Mutating a minibinder against an MmcQ/YjbR family DNA-binding protein

The target is an MmcQ/YjbR family DNA-binding protein from Pseudomonadota.

Target sequence: MTGGGRYPPVMLTPDDVRRIALGQPEAYEADHHGMPSFRVGKKIFCTIHQDQPRAMLKLDPEDQRNLCEADPGVIEAVAGYWGANGSTFVWFEKVEAGRFADLMWMAWAQVAPKRLVALASTRIYKGG

Starting binder sequence: MSEEELLIEAGKKAIEEYEKTGYIGYVLAALVLFRKALKLNPRNREVREIYERLRRIFKEAARR

Computed backbone of the complex, before any changes:
């Protein structure tokens, strides 16, 4: 049967994406050539496209390859040089909120200072 | 604790959560954390072996 991911019952909006991005430790928003961008330590981990329901997430190229293989039509590398360096489109209307939050964390963790990633992850797993 | 040790600790806890829940998101988290630890100390043989095992787990899960 033909591909293409099913849409979840409640589709993410650009405002949802913005809230999920800003929920990452020390994340902040700034303009990037007229697009909303989300940064930590002055590095971009996400931008939101305003003309299509997709976000760009900066992922490690290995993670990008694995995710694109696992979820074709929903996750795809940006064309050319940028995609080869980990820039990845996610069609967020086709992704359940919890899963999208996990992808956002991966992007944030890719560019965030290693000590911040370590400390934030330790707090998540402390239980209690 | 060093940054490497903190990253390794967090990665191992992510593996524990994966083992308890089966949720693949924890494997992805562990891969990110161990990759960063290996950037700080590329000669950590134990972490490299764990990382390679997690890579295989993810690839197998992604094909299902």
């Amino acid at each position: 049967m033909t591909g293409g991911g099913r849409y979840p019952p409640v589709m993410l909006t650009p405002d949802d994406v913005r809230r999920i991005a800003l929920g990452q430790p020390e994340a902040y928003e700034a303009d990037h050539h007229g697009m909303p961008s989300f940064r930590v330590g002055k590095k971009i981990f996400c931008t939101i496209h305003q003309d299509q329901p997709r976000a760009m997430l900066k992922l490690d190229p290995e993670d990008q390859r694995n995710l694109c293989e696992a979820d074709p039509g929903v996750i795809e590398a940006v064309a050319g040089y940028w995609g080869a360096n980990g820039s990845t489109f996610v069609w967020f209307e086709k992704v359940e909120a919890g899963r999208f939050a996990d992808l956002m964390w991966m992007a944030w963790a890719q560019v965030a200072p290693k000590r911040l990633v370590a400390l934030a992850s330790t707090r998540i797993y402390k239980g209690g | 604790m060093s940054e490497e040790e903190l990253l390794i600790e967090a990665g191992k806890k992510a593996i524990e959560e994966y083992e308890k829940t089966g949720y693949i998101g924890y494997v992805l988290a562990a891969l990110v954390l161990f990759r960063k630890a290996l950037k700080l100390n590329p000669r950590n043989r134990e972490v490299r072996e764990i990382y390679e095992r997690l890579r295989r787990i993810f690839k197998e899960a992604a094909r299902r």

All structures here are modeled, and every effect on binding is a computed estimate that no experiment has tested.

How does the starting binder respond to p.Tyr23Leu in a loop and p.Leu28Gly in helix 2?

Prediction: The pair is computed to be favorable and gives the best design so far. Leu23 gives up the tyrosine's hydrogen bond to target Asp102, and Gly28 only grazes target Met106, where leucine rested. Binder Val32 and Phe58 newly reach target Ala109 and Leu67, respectively, so shedding bulk may let the helices settle better.

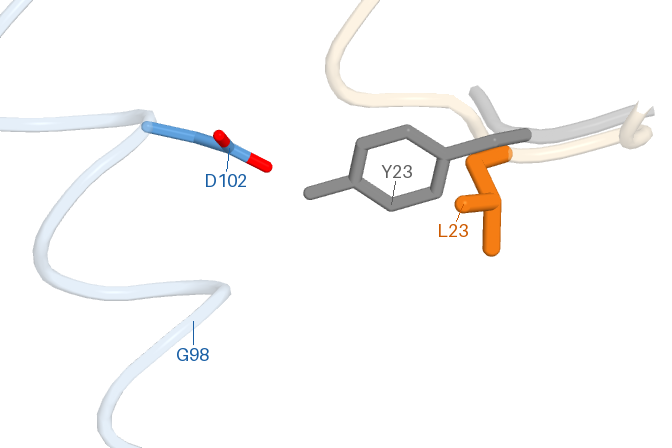
The p.Tyr23Leu site near target Gly98 and Asp102, with the old side chain gray, the new one orange and target residues blue. Here and below, any dashes link polar atoms that lie close in one sampled model; some don't hold up in repeat predictions, and the text doesn't count them.

What happens when that design takes on p.Gly28Val and, in helix 3, p.Arg55Met?

Prediction: The result is computed to be about neutral, and neither mutation is kept. The binder shifts, with Val28 lying against target Asp102, Trp105 and Met106. Met55 trades the arginine's salt bridge to target Glu62 for contact with Asp63 and Asn66. Gains and losses may cancel.

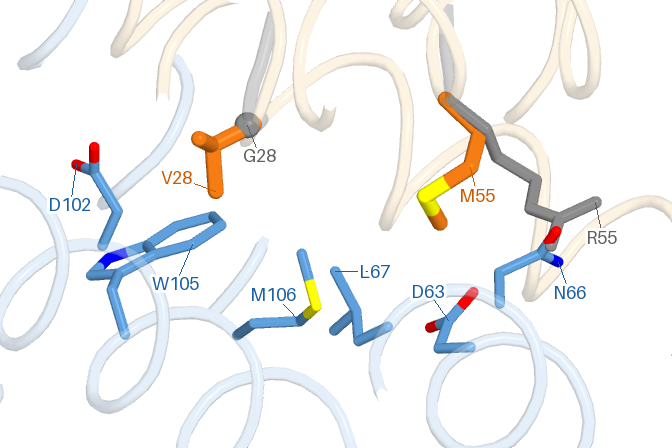
Mutations p.Arg55Met and p.Gly28Val near target Asp63, Asn66, Trp105 and Met106, with the old binder overlaid on the new pose.

What is the effect of p.Leu6Ala in helix 1 with p.Phe58Glu in helix 3?

Prediction: This design is computed to be strongly unfavorable and has no reliable pose. In the best design so far, Leu6 touches target Ala118, and Phe58 covers target Asp63, Asn66 and Leu67. Both mutations remove nonpolar surface, and a glutamate could be repelled by Asp63.

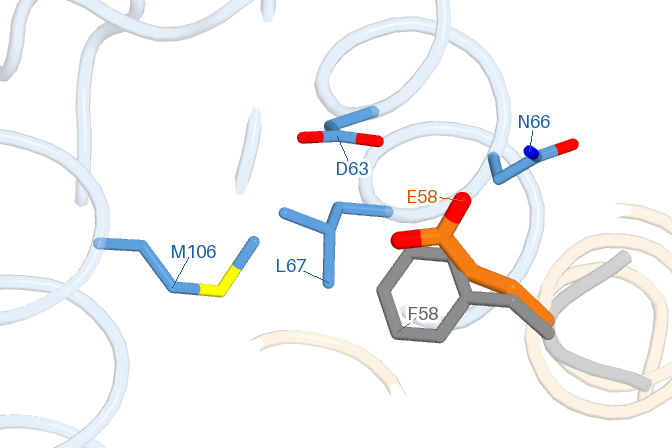
Mutation p.Phe58Glu overlaid on the earlier pose, beside target Asp63, Asn66, Leu67 and Met106.

How does helix 2 fare with p.Tyr26Trp and p.Leu33Met?

Prediction: Together they are computed to be strongly unfavorable. The ring at binder position 26 moves from target Tyr125 to Ile124, while Met33 keeps the leucine's contact with target Trp105 and adds Ser121. Binder Val32 loses target Met106, suggesting that the new shapes disturb how the helix sits.

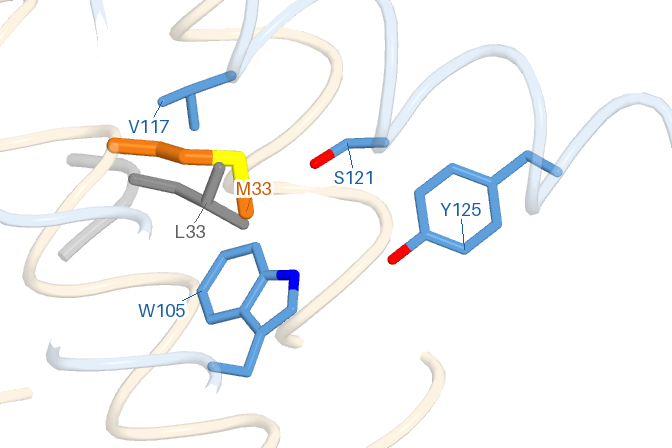
The p.Leu33Met site among target Trp105, Val117, Ser121 and Tyr125.

What about p.Ala29Ile and p.Val32Phe, in the same helix?

Prediction: The combination is computed to be highly unfavorable, and the binder cannot be placed with confidence. Ala29 originally sits against target Trp105, and Val32 against target Met106 and Ala109. These sites probably lack room for one or both larger side chains.

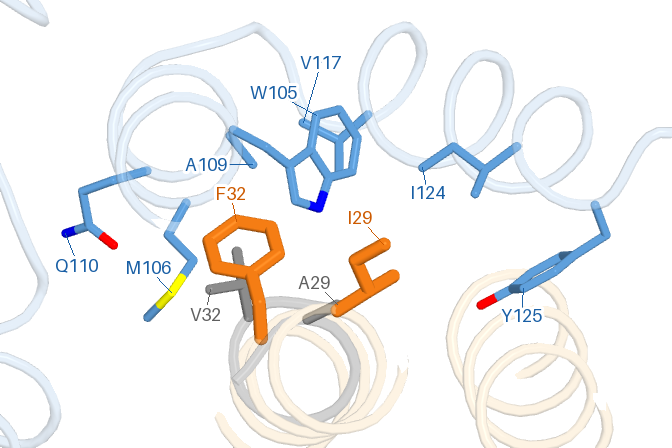
Mutations p.Val32Phe and p.Ala29Ile with target Trp105, Met106, Ala109 and their neighbors.

What follows from p.Leu7Ile and p.Glu17Ile in helix 1?

Prediction: The outcome is computed to be unfavorable. Ile7 retains target Ala118 but exchanges Val117 for Lys114. Ile17 reaches target Tyr125, whereas the glutamate had no lasting partner. The contacts do not clearly explain the loss, though beta-branched isoleucine generally suits a helix less well than either original residue.

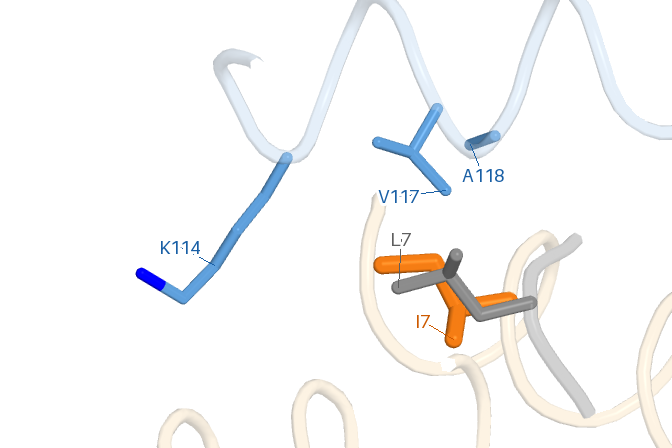
The p.Leu7Ile site facing target Lys114, Val117 and Ala118.

Does helix 1 gain or lose from p.Leu7Trp with p.Lys13Leu?

Prediction: These mutations are computed to be unfavorable. Trp7 adds target Lys114 to the leucine's contacts, and Leu13 leans on target Tyr125 as lysine did. However, binder Leu33 leaves target Trp105, and binder Lys36 loses its hydrogen bond to the target's Gln110 backbone. A local gain may come at the expense of helix 2.

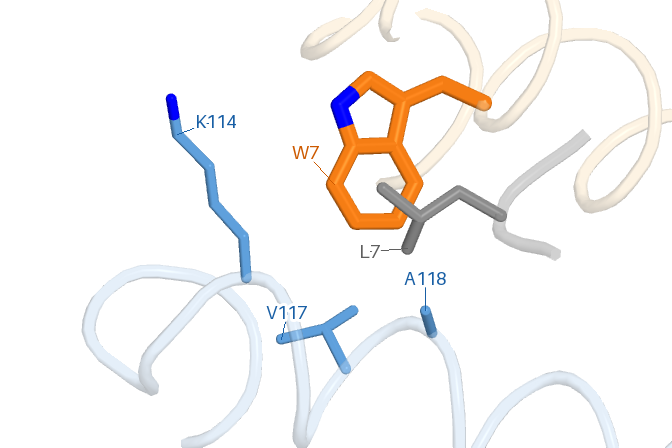
Mutation p.Leu7Trp alongside target Lys114, Val117 and Ala118.

How does a design with p.Leu33Val and p.Lys39Arg in helix 2 compare?

Prediction: It is computed to be unfavorable. Leu33 rests on target Trp105, but the shorter valine only skims Trp105, Val117 and Ser121. Arg39, replacing a lysine with no stable contact, merely brushes target Asp60, Gln110 and Lys114, probably too little to offset the looser packing.

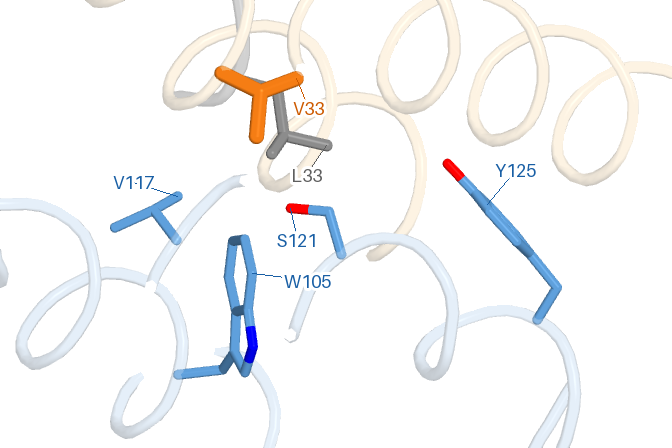
Mutation p.Leu33Val amid target Trp105, Val117, Ser121 and Tyr125.

What do p.Lys13His in helix 1 and p.Arg35Lys in helix 2 do?

Prediction: Their joint effect is computed to be strongly unfavorable, leaving no dependable pose. Beforehand, Lys13 touches target Tyr125, while Arg35 forms salt bridges with target Asp60 and Asp63 and a hydrogen bond to Gln110. Lysine keeps the charge but may not span these partners as arginine's broad guanidinium group does. His13 could also contribute.

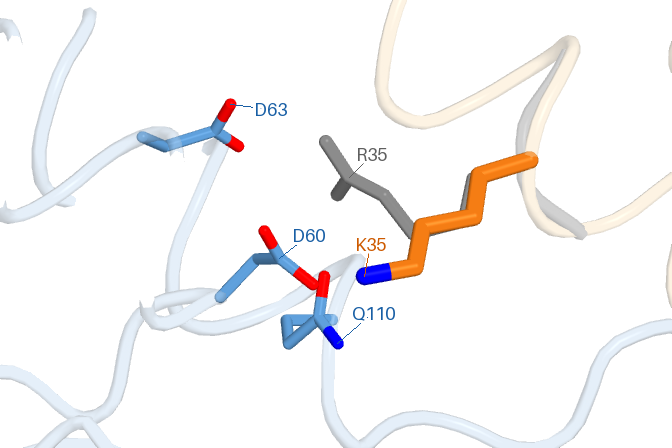
Mutation p.Arg35Lys superimposed on the earlier pose, near target Asp60, Asp63 and Gln110.

What if p.Lys13Tyr is combined with p.Phe58His?

Prediction: This pairing is computed to be unfavorable. Tyr13 stays against target Tyr125 and adds a hydrogen bond to its backbone. His58 gains one to target Asn66 but loses the phenylalanine's contact with Leu67, and binder Arg63 loses its salt bridge to target Glu69. The new hydrogen bonds, which compete with water, may not repay those losses.

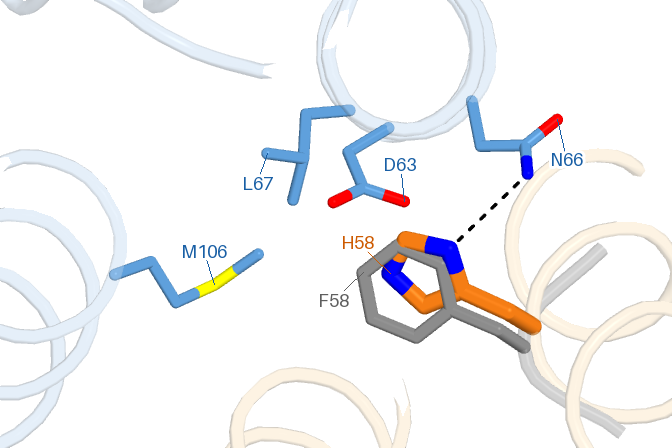
The p.Phe58His site with target Asp63, Asn66, Leu67 and Met106.

How do p.Ile24Leu and p.Gly28Leu, early in helix 2, affect the design?

Prediction: The change is computed to be strongly unfavorable. Neither side chain at position 24 holds a target contact. Leu28 again presses on target Met106, while binder Val32 loses target Ala109 and binder Lys36 loses its hydrogen bond to the target's Ala112 backbone. Both contacts had appeared alongside Gly28, so leucine may prop the helix away.

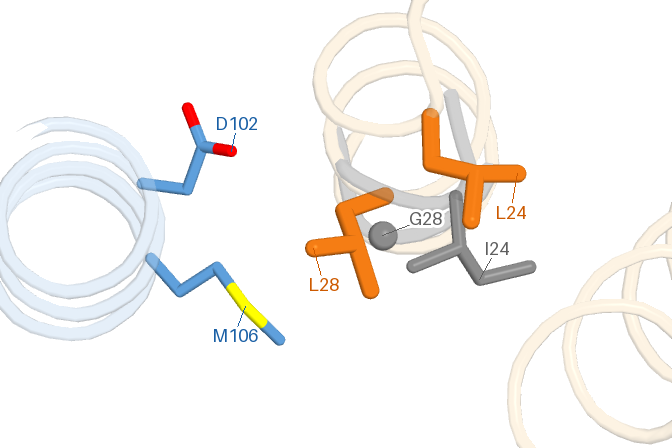
Mutations p.Gly28Leu and p.Ile24Leu near target Asp102 and Met106.

What comes of p.Lys36Gln in helix 2 and p.Ala62Ile in helix 3?

Prediction: The design is computed to be favorable and becomes the best design so far. Gln36 stays against target Lys114 but drops the lysine's hydrogen bonds to the target backbone. Ile62 nestles against target Asn66, Leu67 and Ala70, a surface that alanine hardly reached, and binder Phe58 gains target Met106. Fuller nonpolar packing is a plausible cause, although the two mutations are not tested apart.

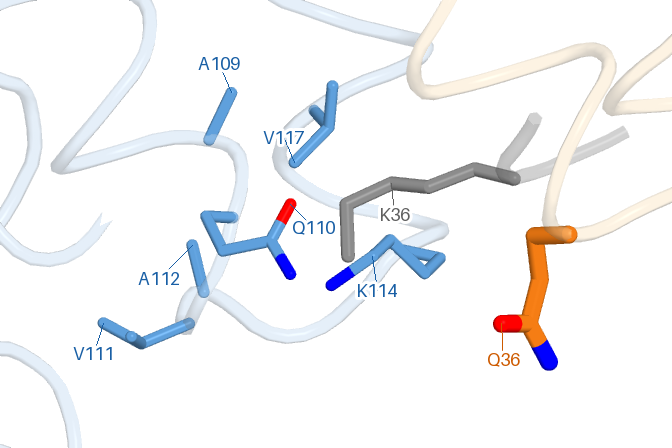
The p.Lys36Gln site beside target Ala109, Gln110, Ala112 and Lys114.

On this background, what is the effect of p.Ile24Val with p.Arg55Met?

Prediction: The pair is computed to be favorable, and both mutations join the best design so far. Val24 lightly touches target Arg99, Asp102 and Tyr125, where isoleucine had no lasting contact. Met55 again leaves target Glu62 for Asp63 and Asn66. Binder Arg35 now switches a salt bridge from target Asp63 to Glu62, and binder Lys39 pairs with target Asp60. This rearrangement may help, but Met55 also appeared in a neutral design, so any benefit seems to depend on context.

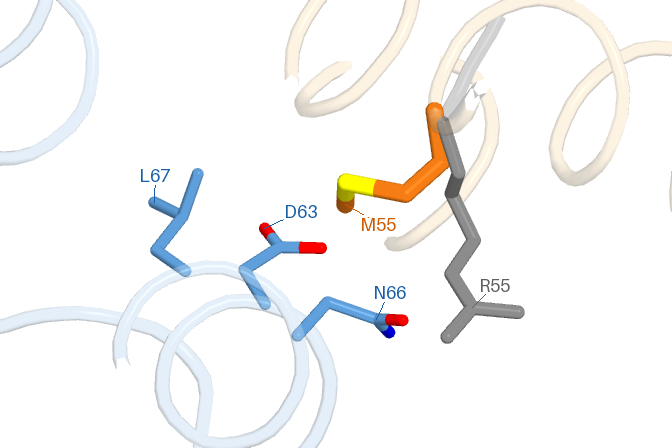
Mutation p.Arg55Met near target Asp63, Asn66 and Leu67, with the old binder overlaid on the new pose.

How does the updated design respond to p.Glu3Gln and p.Lys13Asn in helix 1?

Prediction: The response is computed to be strongly unfavorable. Gln3 loses a faint contact with target Lys114, while Asn13 sits more firmly on target Thr122 than lysine did. Binder Leu23 and Gly25 both lose target Tyr125, and binder Tyr26 no longer packs against Thr122. A weakened hold on this target loop may explain the result.

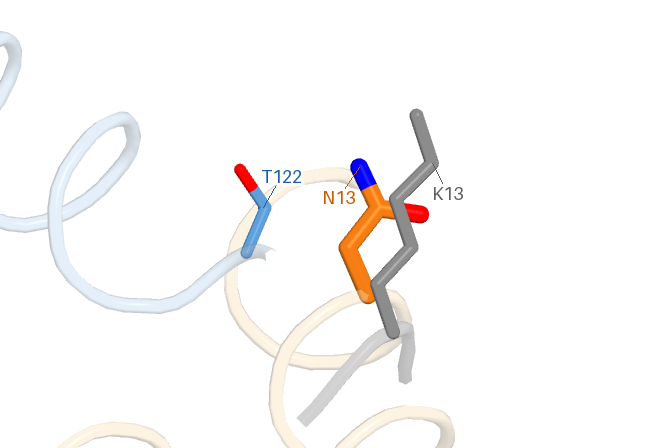
Mutation p.Lys13Asn next to target Thr122.

What happens with p.Gly25His in helix 2 and p.Lys59Leu in helix 3?

Prediction: Jointly they are computed to be highly unfavorable. His25 meets target Trp105, but the glycine's backbone hydrogen bond to target Tyr125 disappears. Leu59 adds target Leu67 yet cannot reproduce the lysine's hydrogen bond to Asn66 or salt bridge to Glu69. The added packing appears a poor substitute for these polar links.

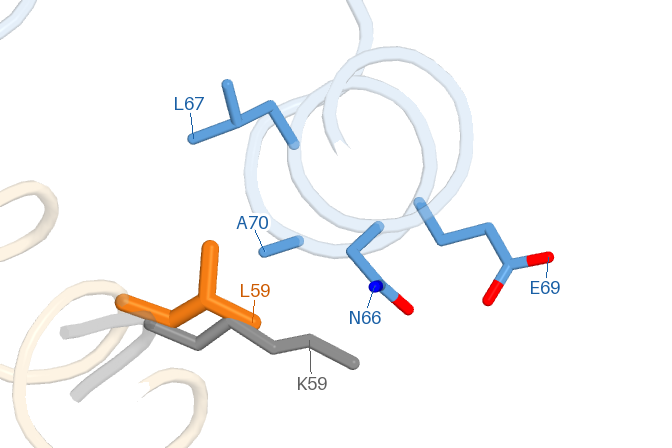
The p.Lys59Leu site with target Asn66, Leu67, Glu69 and Ala70.

How do p.Tyr26Pro in helix 2 and p.Arg63Lys in helix 3 fare?

Prediction: This design is computed to be strongly unfavorable. Tyr26 lies against target Ser121, Thr122, Ile124 and Tyr125 and hydrogen bonds to the Thr122 backbone. Proline retains only a glancing contact with Tyr125 and may also distort the helix. Lys63 keeps target Ala70 but loses the arginine's salt bridge to Glu69.

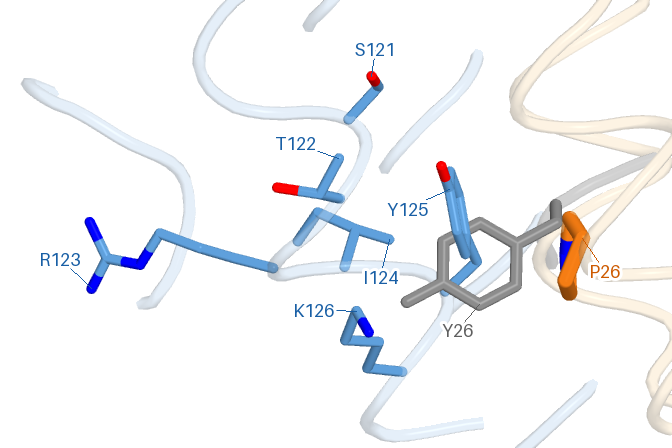
Mutation p.Tyr26Pro beside the target stretch from Ser121 to Lys126.

What results from p.Leu6Phe and p.Glu17Leu in helix 1?

Prediction: The outcome is computed to be very unfavorable. Phe6 reaches target Arg115 and Ala118, where leucine had no persistent contact, and Leu17 adds target Ser121 and Arg123 to the glutamate's Thr122. Meanwhile, binder Gly25, Tyr26 and Ala29 lose contacts with target Tyr125, Thr122 and Ser121, respectively. Gains on helix 1 seem to dislodge helix 2.

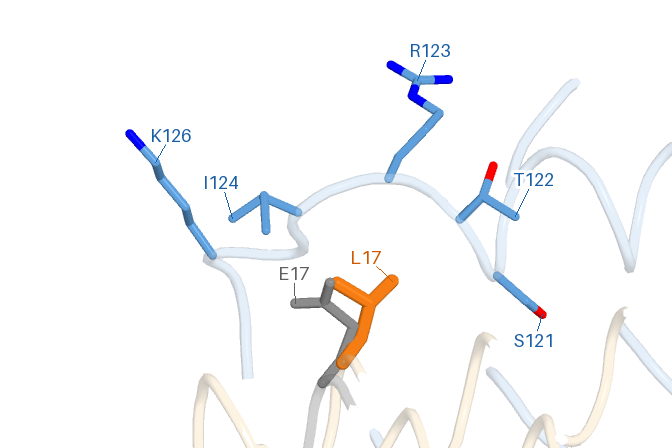
The p.Glu17Leu site near target Ser121, Thr122, Arg123, Ile124 and Lys126.

What does p.Gly28Leu do when paired with p.Tyr51Asn in helix 3?

Prediction: The combination is computed to be strongly unfavorable, with no trustworthy pose. Leucine may crowd target Met106, which Gly28 only grazes. Asparagine is probably too short to preserve the tyrosine's packing against target Glu62 and hydrogen bond to Asp63.

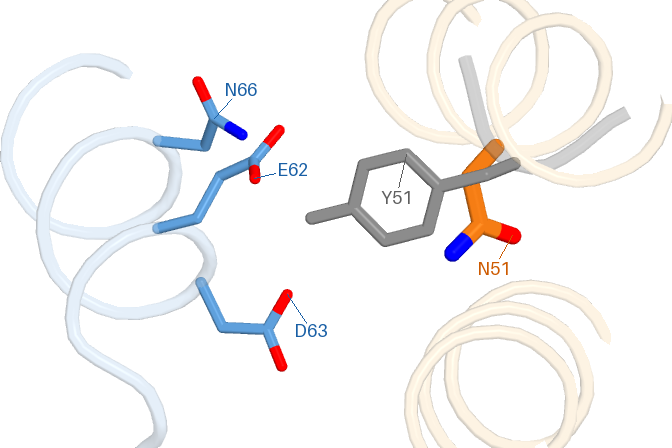
Mutation p.Tyr51Asn with target Glu62, Asp63 and Asn66.

The best design overall carries p.Tyr23Leu, p.Ile24Val, p.Leu28Gly, p.Lys36Gln, p.Arg55Met and p.Ala62Ile. It is computed to be far more favorable than the start, and its interface is predicted with confidence.

Final binder sequence: MSEEELLIEAGKKAIEEYEKTGLVGYVGAALVLFRQALKLNPRNREVREIYERLMRIFKEAIRR

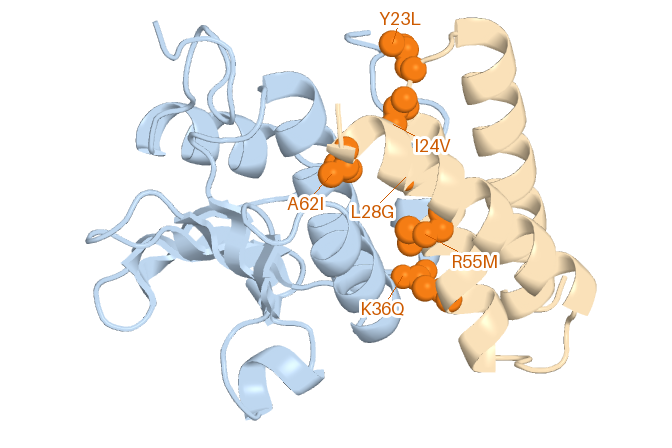
The final complex, with the target pale blue, the binder pale orange and side chains that differ from the start as orange spheres.

The predictions favor a binder whose helix 2 lies close against target Trp105, Met106, Ala109 and Val117, with small residues at 28 and 29, valine at 32 and leucine at 33. Binder Leu23, Gly25 and Tyr26 hold the target loop around Tyr125. On helix 3, nonpolar Phe58 and Ile62 cover the target surface around Leu67 and Leu103, while Tyr51 and Met55 meet target Asp63. Positive side chains suit the target's acidic residues: binder Arg35, Lys39 and Arg48 for Asp60 and Glu62, and binder Lys59 and Arg63 for Glu69.

Because the mutations come in pairs, individual roles remain inferences. On that basis, the predictions argue against crowding binder positions 25, 28, 29 and 32, replacing Tyr26 or Arg35, making position 58 polar, or adding helix 1 contacts at the cost of those on helix 2.